The target is a bacterial HIT family hydrolase.

Target sequence: MTYVEDTDREDEACPFCITIDQENSLPGLVVHTGNTSYVSLNLYPYNNGHLLVLPFRHVSDLVELTQEEASEMMAFLVEARTVLEKALVPDGYNIGTNLGSAAGAGIPGHVHFHVVPRWNGDTNFMPVTGDVKVLPETLAQTRERITTAWKNL

Starting binder sequence: GEEEVDKYAKEVIDYLKEERQFFLNKAEEVRKNEKDPKKRKKRVRRAKAYANLVLMMIDAIKQAKERGPWVLKNSAEFFMELIEEMKESLN

Computed backbone of the complex, before any changes:
């Protein structure tokens, strides 16, 4: 009888956990790493420059973060906002997190913050129901501008 | 036109499905052949996580198709590059 292991899907196969030991960081999505957390590009084509800030640990809620994680992640939110200003010059930002699948989290088992650059006239939604203004550069170009800007902080 | 966008999106999705299978097969290959239990667990986890990431890429392509041909092409090319980097990182 074929049997599917539920634990493999939640703990061992989480796509956000692939940088847990830092030697195996996700090459193309990760734009910055720290001691306890990292910053990654979002795969979804909402706005170029949509970043995620995540702990390396697989924890699902803010209450599970250590003080070191929470402090570093807040610093990374500030840095991400600064980097996006220098790289893309947006008109504003949405910063926040969706806790649990009911709030629309795609990976509810691994907490992550969104930093979403916004331009006047784009859609105001983070969910899939809104239109997103497409910038005239590729995702690879956006990654390079962001990583370069982060190095020059 | 619309027909060419749909055809391209289907081709990209088919490619990504094959790449997901590549990562699943890699996880099984490591599980059978890696002798160090700690390395085995870590390498299997990574390959399976990559398979799940490719599944997310497939969903992203479906959404990119609805946004237009430039968004679709841009996403597809970026994901193809990421796939090659992910393969290299498994060595």

All structures and binding effects described here are computed predictions, not measurements.

## Mutant 1

F78K+E85V, both in binder helix 3, weakens predicted binding. In the starting design, the first template, F78 packs against target L29, L139 and A140. E85 touches target P27, hydrogen-bonds to the G28 backbone and forms a salt bridge with R143. The mutant cannot be placed reliably, plausibly because lysine brings charge to a nonpolar patch and valine cannot make glutamate's polar bonds.

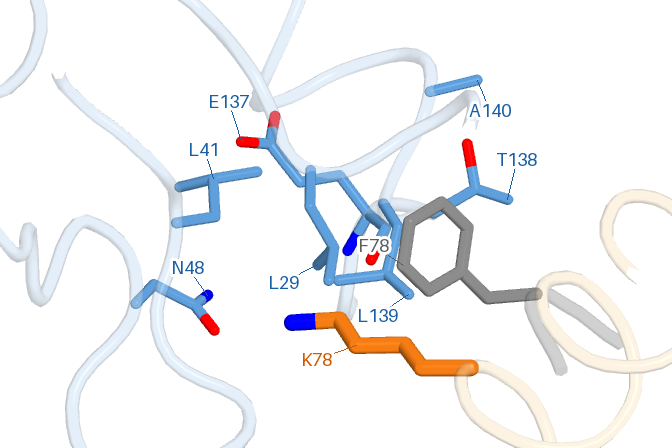
F78K near target L29, L139 and A140, with the old side chain gray, the new one orange and target residues blue. Here and below, any dashes link polar atoms that lie close in one sampled model; the text follows the consensus of the predictions, so the two can differ.

## Mutant 2

A64M+E85G is expected to hurt binding. In the template, helix 2 residue A64 only grazes target P45. Methionine adds bulk there, while glycine removes the E85 side chain and may loosen helix 3. The binding mode becomes uncertain, so neither explanation can be checked.

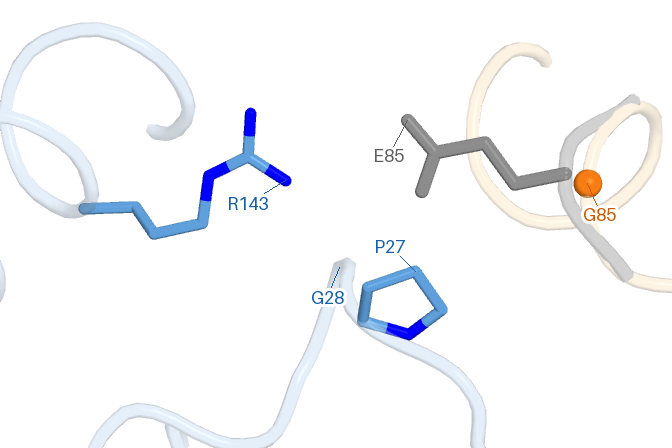
E85G near target P27, G28 and R143.

## Mutant 3

With Y50L+N74Y, predicted binding is essentially unchanged. Position 50 in helix 2 moves from target L26 to I18. In helix 3, N74 hydrogen-bonds to the target L139 backbone, whereas tyrosine only packs against E137 and T138. The binder shifts, gaining contacts with target I18 and Y44 but losing others, including the salt bridge to R143. These changes may offset one another.

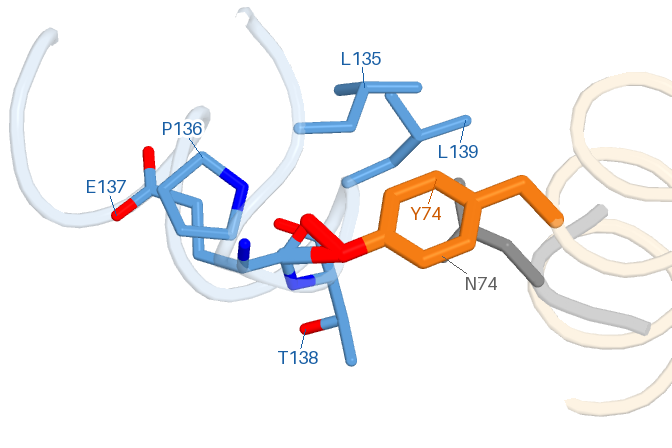
N74Y near target E137, T138 and L139.

## Mutant 4

Predicted binding is reduced by A49R+L82F. The template's A49, in helix 2, rests against target A13, and L82, in helix 3, against target G28 and L29. Both swaps enlarge side chains that already touch the target, so crowding may explain why no dependable placement emerges.

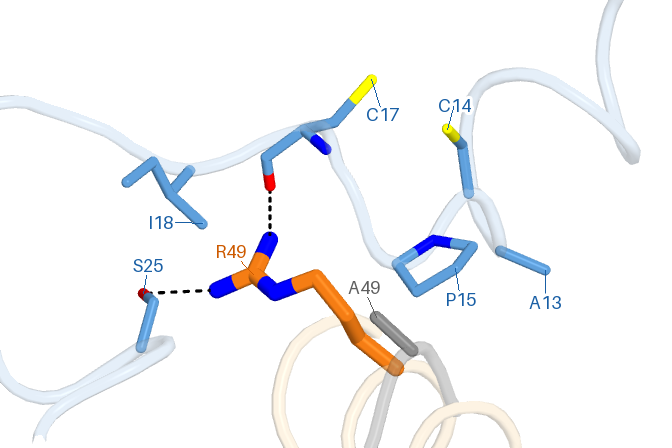
A49R near target A13, P15 and I18.

## Mutant 5

A49G+Y50M gives stronger predicted binding and becomes the template. In helix 2, G49 only brushes target A13, P15 and I18, and M50 trades tyrosine's packing on target L26 for light contact with I18. Binder E85 gains L26, while the salt bridges to target D21 and R143 disappear. Smaller, more flexible residues may help the helix settle, but the contacts do not clearly explain the gain.

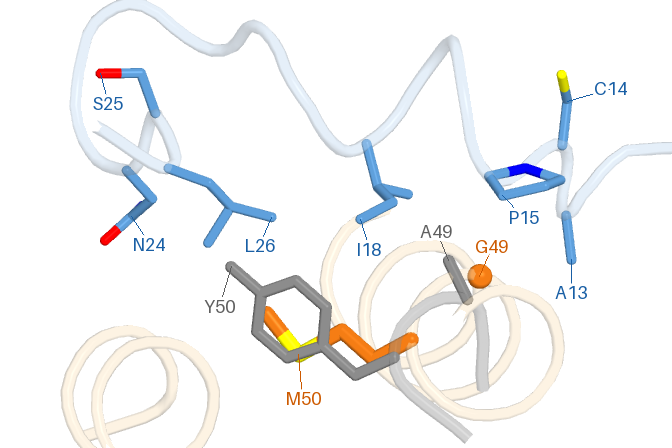
A49G+Y50M near target A13, P15, I18 and L26.

## Mutant 6

N74D+F79H, both in helix 3, improves predicted binding and is carried forward. D74 retains asparagine's packing on target T138 and its hydrogen bond to the L139 backbone, where a carboxylate suits an amide NH. H79 replaces phenylalanine's packing on target L43 with a hydrogen bond to its backbone. Either swap could supply the gain, which comes even as binder R67 loses its bonds to target P45 and Y46.

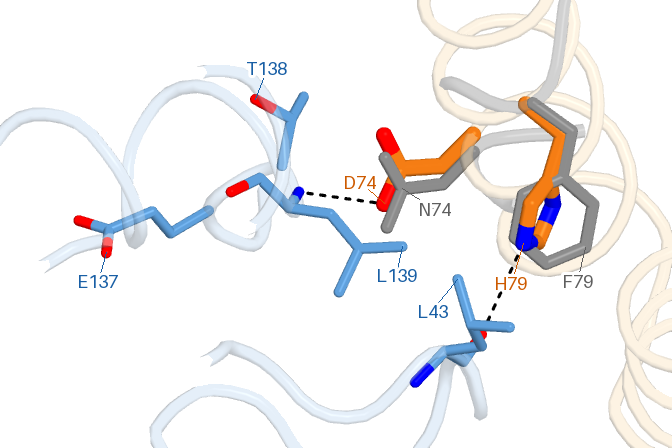
N74D+F79H near target L43, T138 and L139.

## Mutant 7

W70E+S75V, again in helix 3, is inferior to the template by the score. The broad ring of W70 lies against target P136 and T138, whereas glutamate finds no lasting contact. V75 touches target P45, as serine does. Losing the ring is a plausible cost, as is the loss of binder D59's hydrogen bond to target Y44, although binder K42 and R67 regain polar contacts.

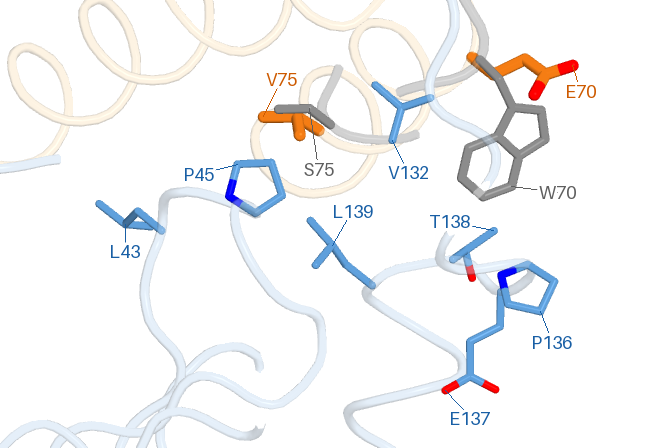
W70E+S75V near target P45, P136 and T138.

## Mutant 8

Predicted binding is much weaker with M50F+E85V. In helix 2, phenylalanine packs against target I18, as methionine now does. In helix 3, valine gives up the hydrogen bond to the target G28 backbone and scarcely reaches L26 and P27. Every mutant so far that replaces E85 fares worse, suggesting that its reach and polar tip matter, although each also carries another swap.

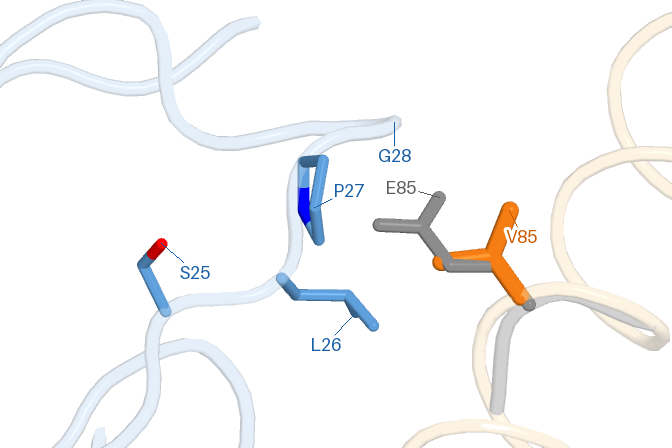
E85V near target L26, P27 and G28.

## Mutant 9

R20S+L53W sharply reduces predicted binding. Serine removes a salt bridge from helix 1 to target D8. In helix 2, L53 fits against target P15 and L43, while tryptophan contacts P15, F16 and L29. Binder F78 also loses target L41, and E85 loses L26, suggesting that the larger ring disturbs nearby packing.

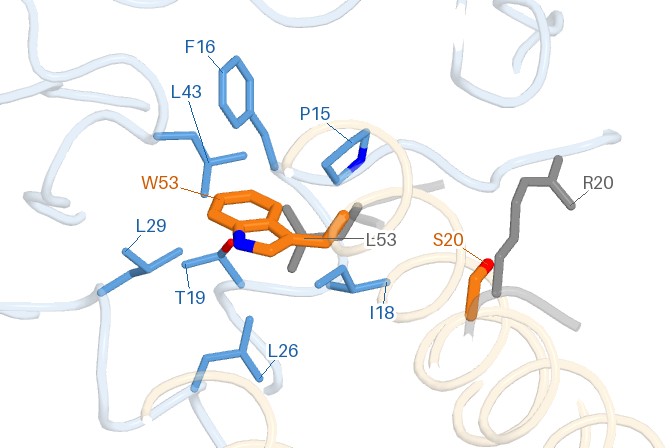
R20S+L53W, with target P15, F16, L29 and L43.

## Mutant 10

K48Q+F78W is predicted to bind more weakly. Position 48 in helix 2 only skims the target near A13 with either residue. In helix 3, W78 keeps phenylalanine's contacts with target L29, L41 and L139 and adds L43. The contacts do not account for the decline, though tryptophan may be too large for this hydrophobic patch.

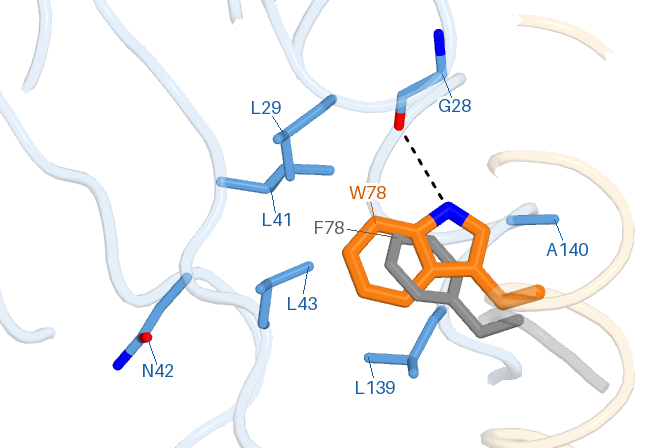
F78W near target L29, L41, L43 and L139.

## Mutant 11

E66V+R67Y, in helix 2, leaves predicted binding about the same. Position 66 makes no persistent target contact before or after, and Y67 packs against target Y46 as arginine does. An aromatic ring can apparently stand in for the long arginine side chain, but the template is retained.

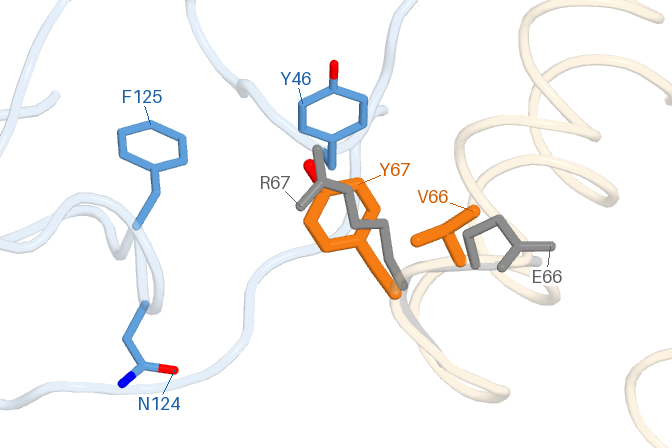
E66V+R67Y near target Y46, N124 and F125.

## Mutant 12

D59E+F78I is expected to hurt binding badly. In helix 2, D59 packs against and hydrogen-bonds to target Y44, which the longer glutamate hardly touches. In helix 3, isoleucine keeps target L139 but loses L29 and L41. Both swaps preserve chemical class, so length and shape probably matter at one or both sites.

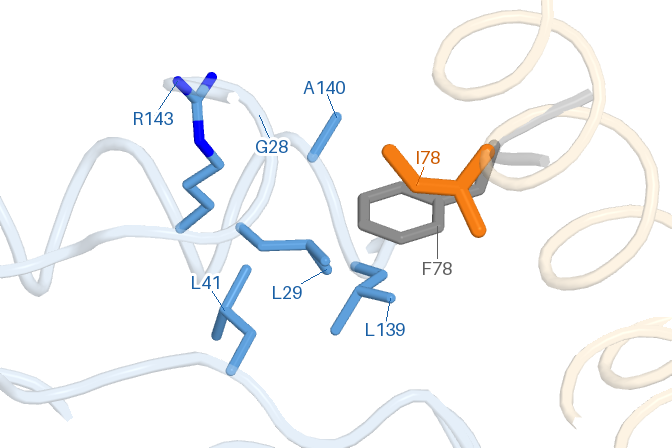
F78I near target L29, L41 and L139.

## Mutant 13

Predicted binding is stronger with K39E+S75V, which becomes the template. Position 39 in helix 2 has no consistent target contact with either charge. In helix 3, valine replaces serine against target P45, a nonpolar ring that may prefer a nonpolar neighbor. Binder L82 also gains target L26. The presence of S75V here points toward W70E as the liability in mutant 7, but its effect cannot be separated from that of K39E.

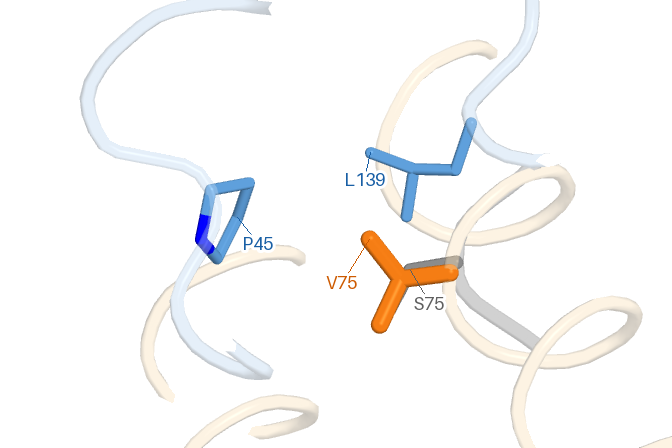
S75V near target P45 and L139.

## Mutant 14

L53Q+F78Y is far inferior by the score. Polar Q53, in helix 2, leaves target P15 and L43 for I18. In helix 3, Y78 loses target L41, packs against L29, L139 and A140, and hydrogen-bonds to the G28 backbone. Binder M56 and A60 lose target L43 and Y44, respectively. The new bond apparently cannot compensate for the disrupted hydrophobic packing.

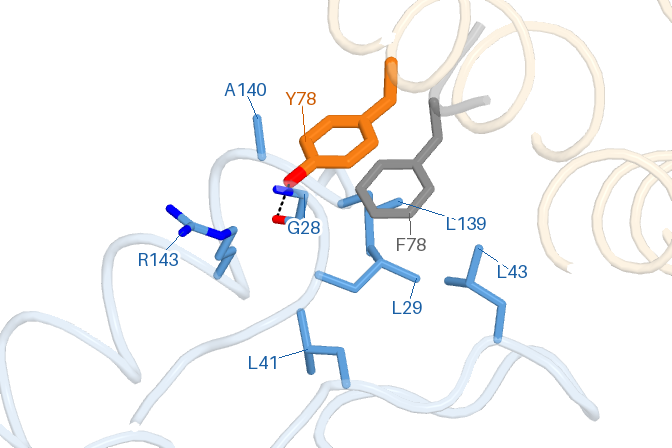
F78Y near target G28, L29, L41 and L139.

## Mutant 15

M56L+Q63W, both in helix 2, greatly weakens predicted binding. L56 keeps methionine's contacts with target P15, L43 and I107. W63 extends beyond glutamine's contact with target Y44 to P45, Y46 and F125, but binder D59 loses its hydrogen bond to Y44. That loss, or a poorer fit of branched leucine, may outweigh the added surface.

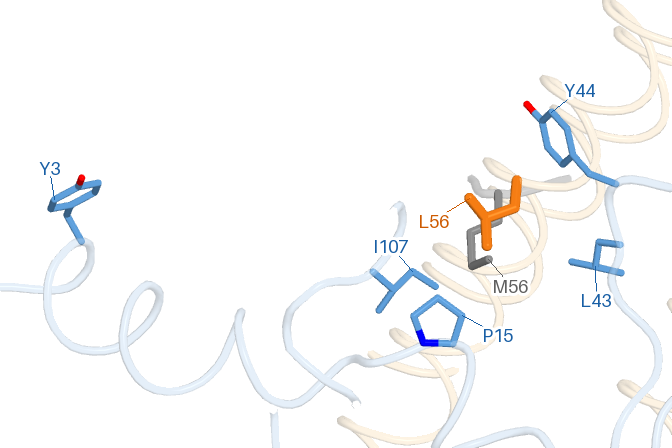
M56L near target P15, L43 and I107.

## Mutant 16

With R67N+D74E, predicted binding is greatly reduced. In the current template, R67 in helix 2 hydrogen-bonds to the backbone of target P45 and Y46, whereas the shorter asparagine bonds to Y44. In helix 3, E74 keeps target T138 but loses the bond to L139. The binder shifts, D59 loses target Y44, and W70 loses P136. Because mutant 3 tolerates losing the L139 bond, the wider rearrangement may matter more.

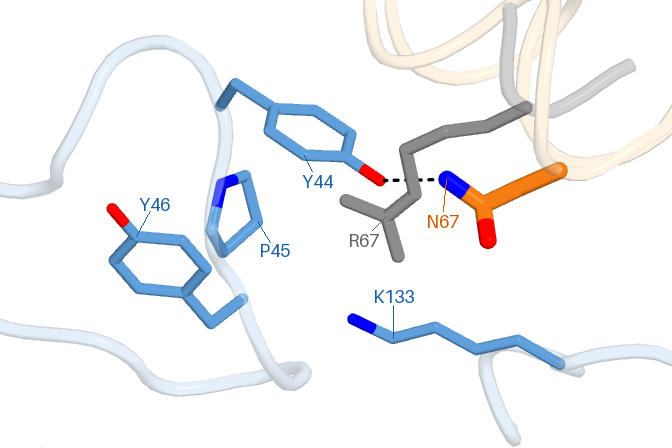
R67N near target Y44, P45 and Y46.

## Mutant 17

A60I+K62E, both in helix 2, reduces predicted binding. Isoleucine adds target L43 to alanine's contact with Y44, while glutamate loses lysine's faint contact with target T2. Binder D59 no longer packs against Y44, suggesting that extra bulk at position 60 crowds its neighbor.

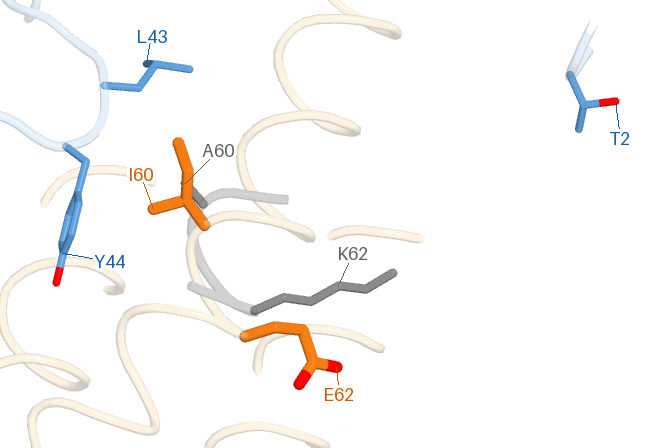
A60I+K62E near target T2, L43 and Y44.

## Final design

The best design is mutant 13, which carries K39E+A49G+Y50M+N74D+F79H+S75V. Its interface is modelled with confidence, and its predicted binding is much stronger than that of the starting design.

Final binder sequence: GEEEVDKYAKEVIDYLKEERQFFLNKAEEVRKNEKDPKERKKRVRRAKGMANLVLMMIDAIKQAKERGPWVLKDVAEFHMELIEEMKESLN

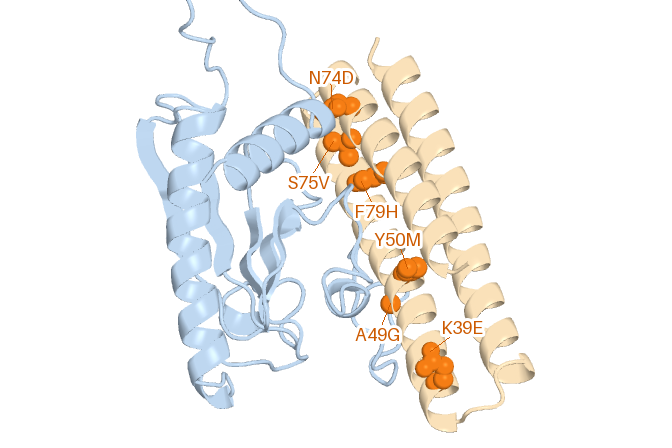
The final complex, with the target pale blue, the binder pale orange and the side chains that differ from the start as orange spheres.

## What the predictions favor

Binder helices 2 and 3 carry the interface. Because every mutant pairs swaps, preferences at individual positions are inferences.

In helix 2, the predictions favor medium-sized hydrophobic side chains, L53 and M56, against target P15 and L43. They also favor a tiny residue at 49 and flexible methionine at 50, near target I18. Target Y44 appears best served by a short hydrogen-bonding D59, a small A60 and Q63. Position 67 accepts arginine or tyrosine beside target Y46.

In helix 3, the favored residues are a broad W70 over target P136 to T138, a short acceptor such as D74 at the target L139 backbone, and a small V75 against target P45. Phenylalanine at 78, against target L41 and L139, fares better than the lysine, tryptophan, isoleucine and tyrosine variants. H79 accompanies a gain, although its hydrogen bond does not persist in the final model. L82 and a long, polar E85 cover the target loop from L26 to L29.

The predictions disfavor added bulk at 49, 53, 60 and 82, polar replacements for the hydrophobic residues at 53, 70 and 78, and removal of E85. They also disfavor changes that break the hydrogen bond between binder D59 and target Y44, even when new contacts form elsewhere.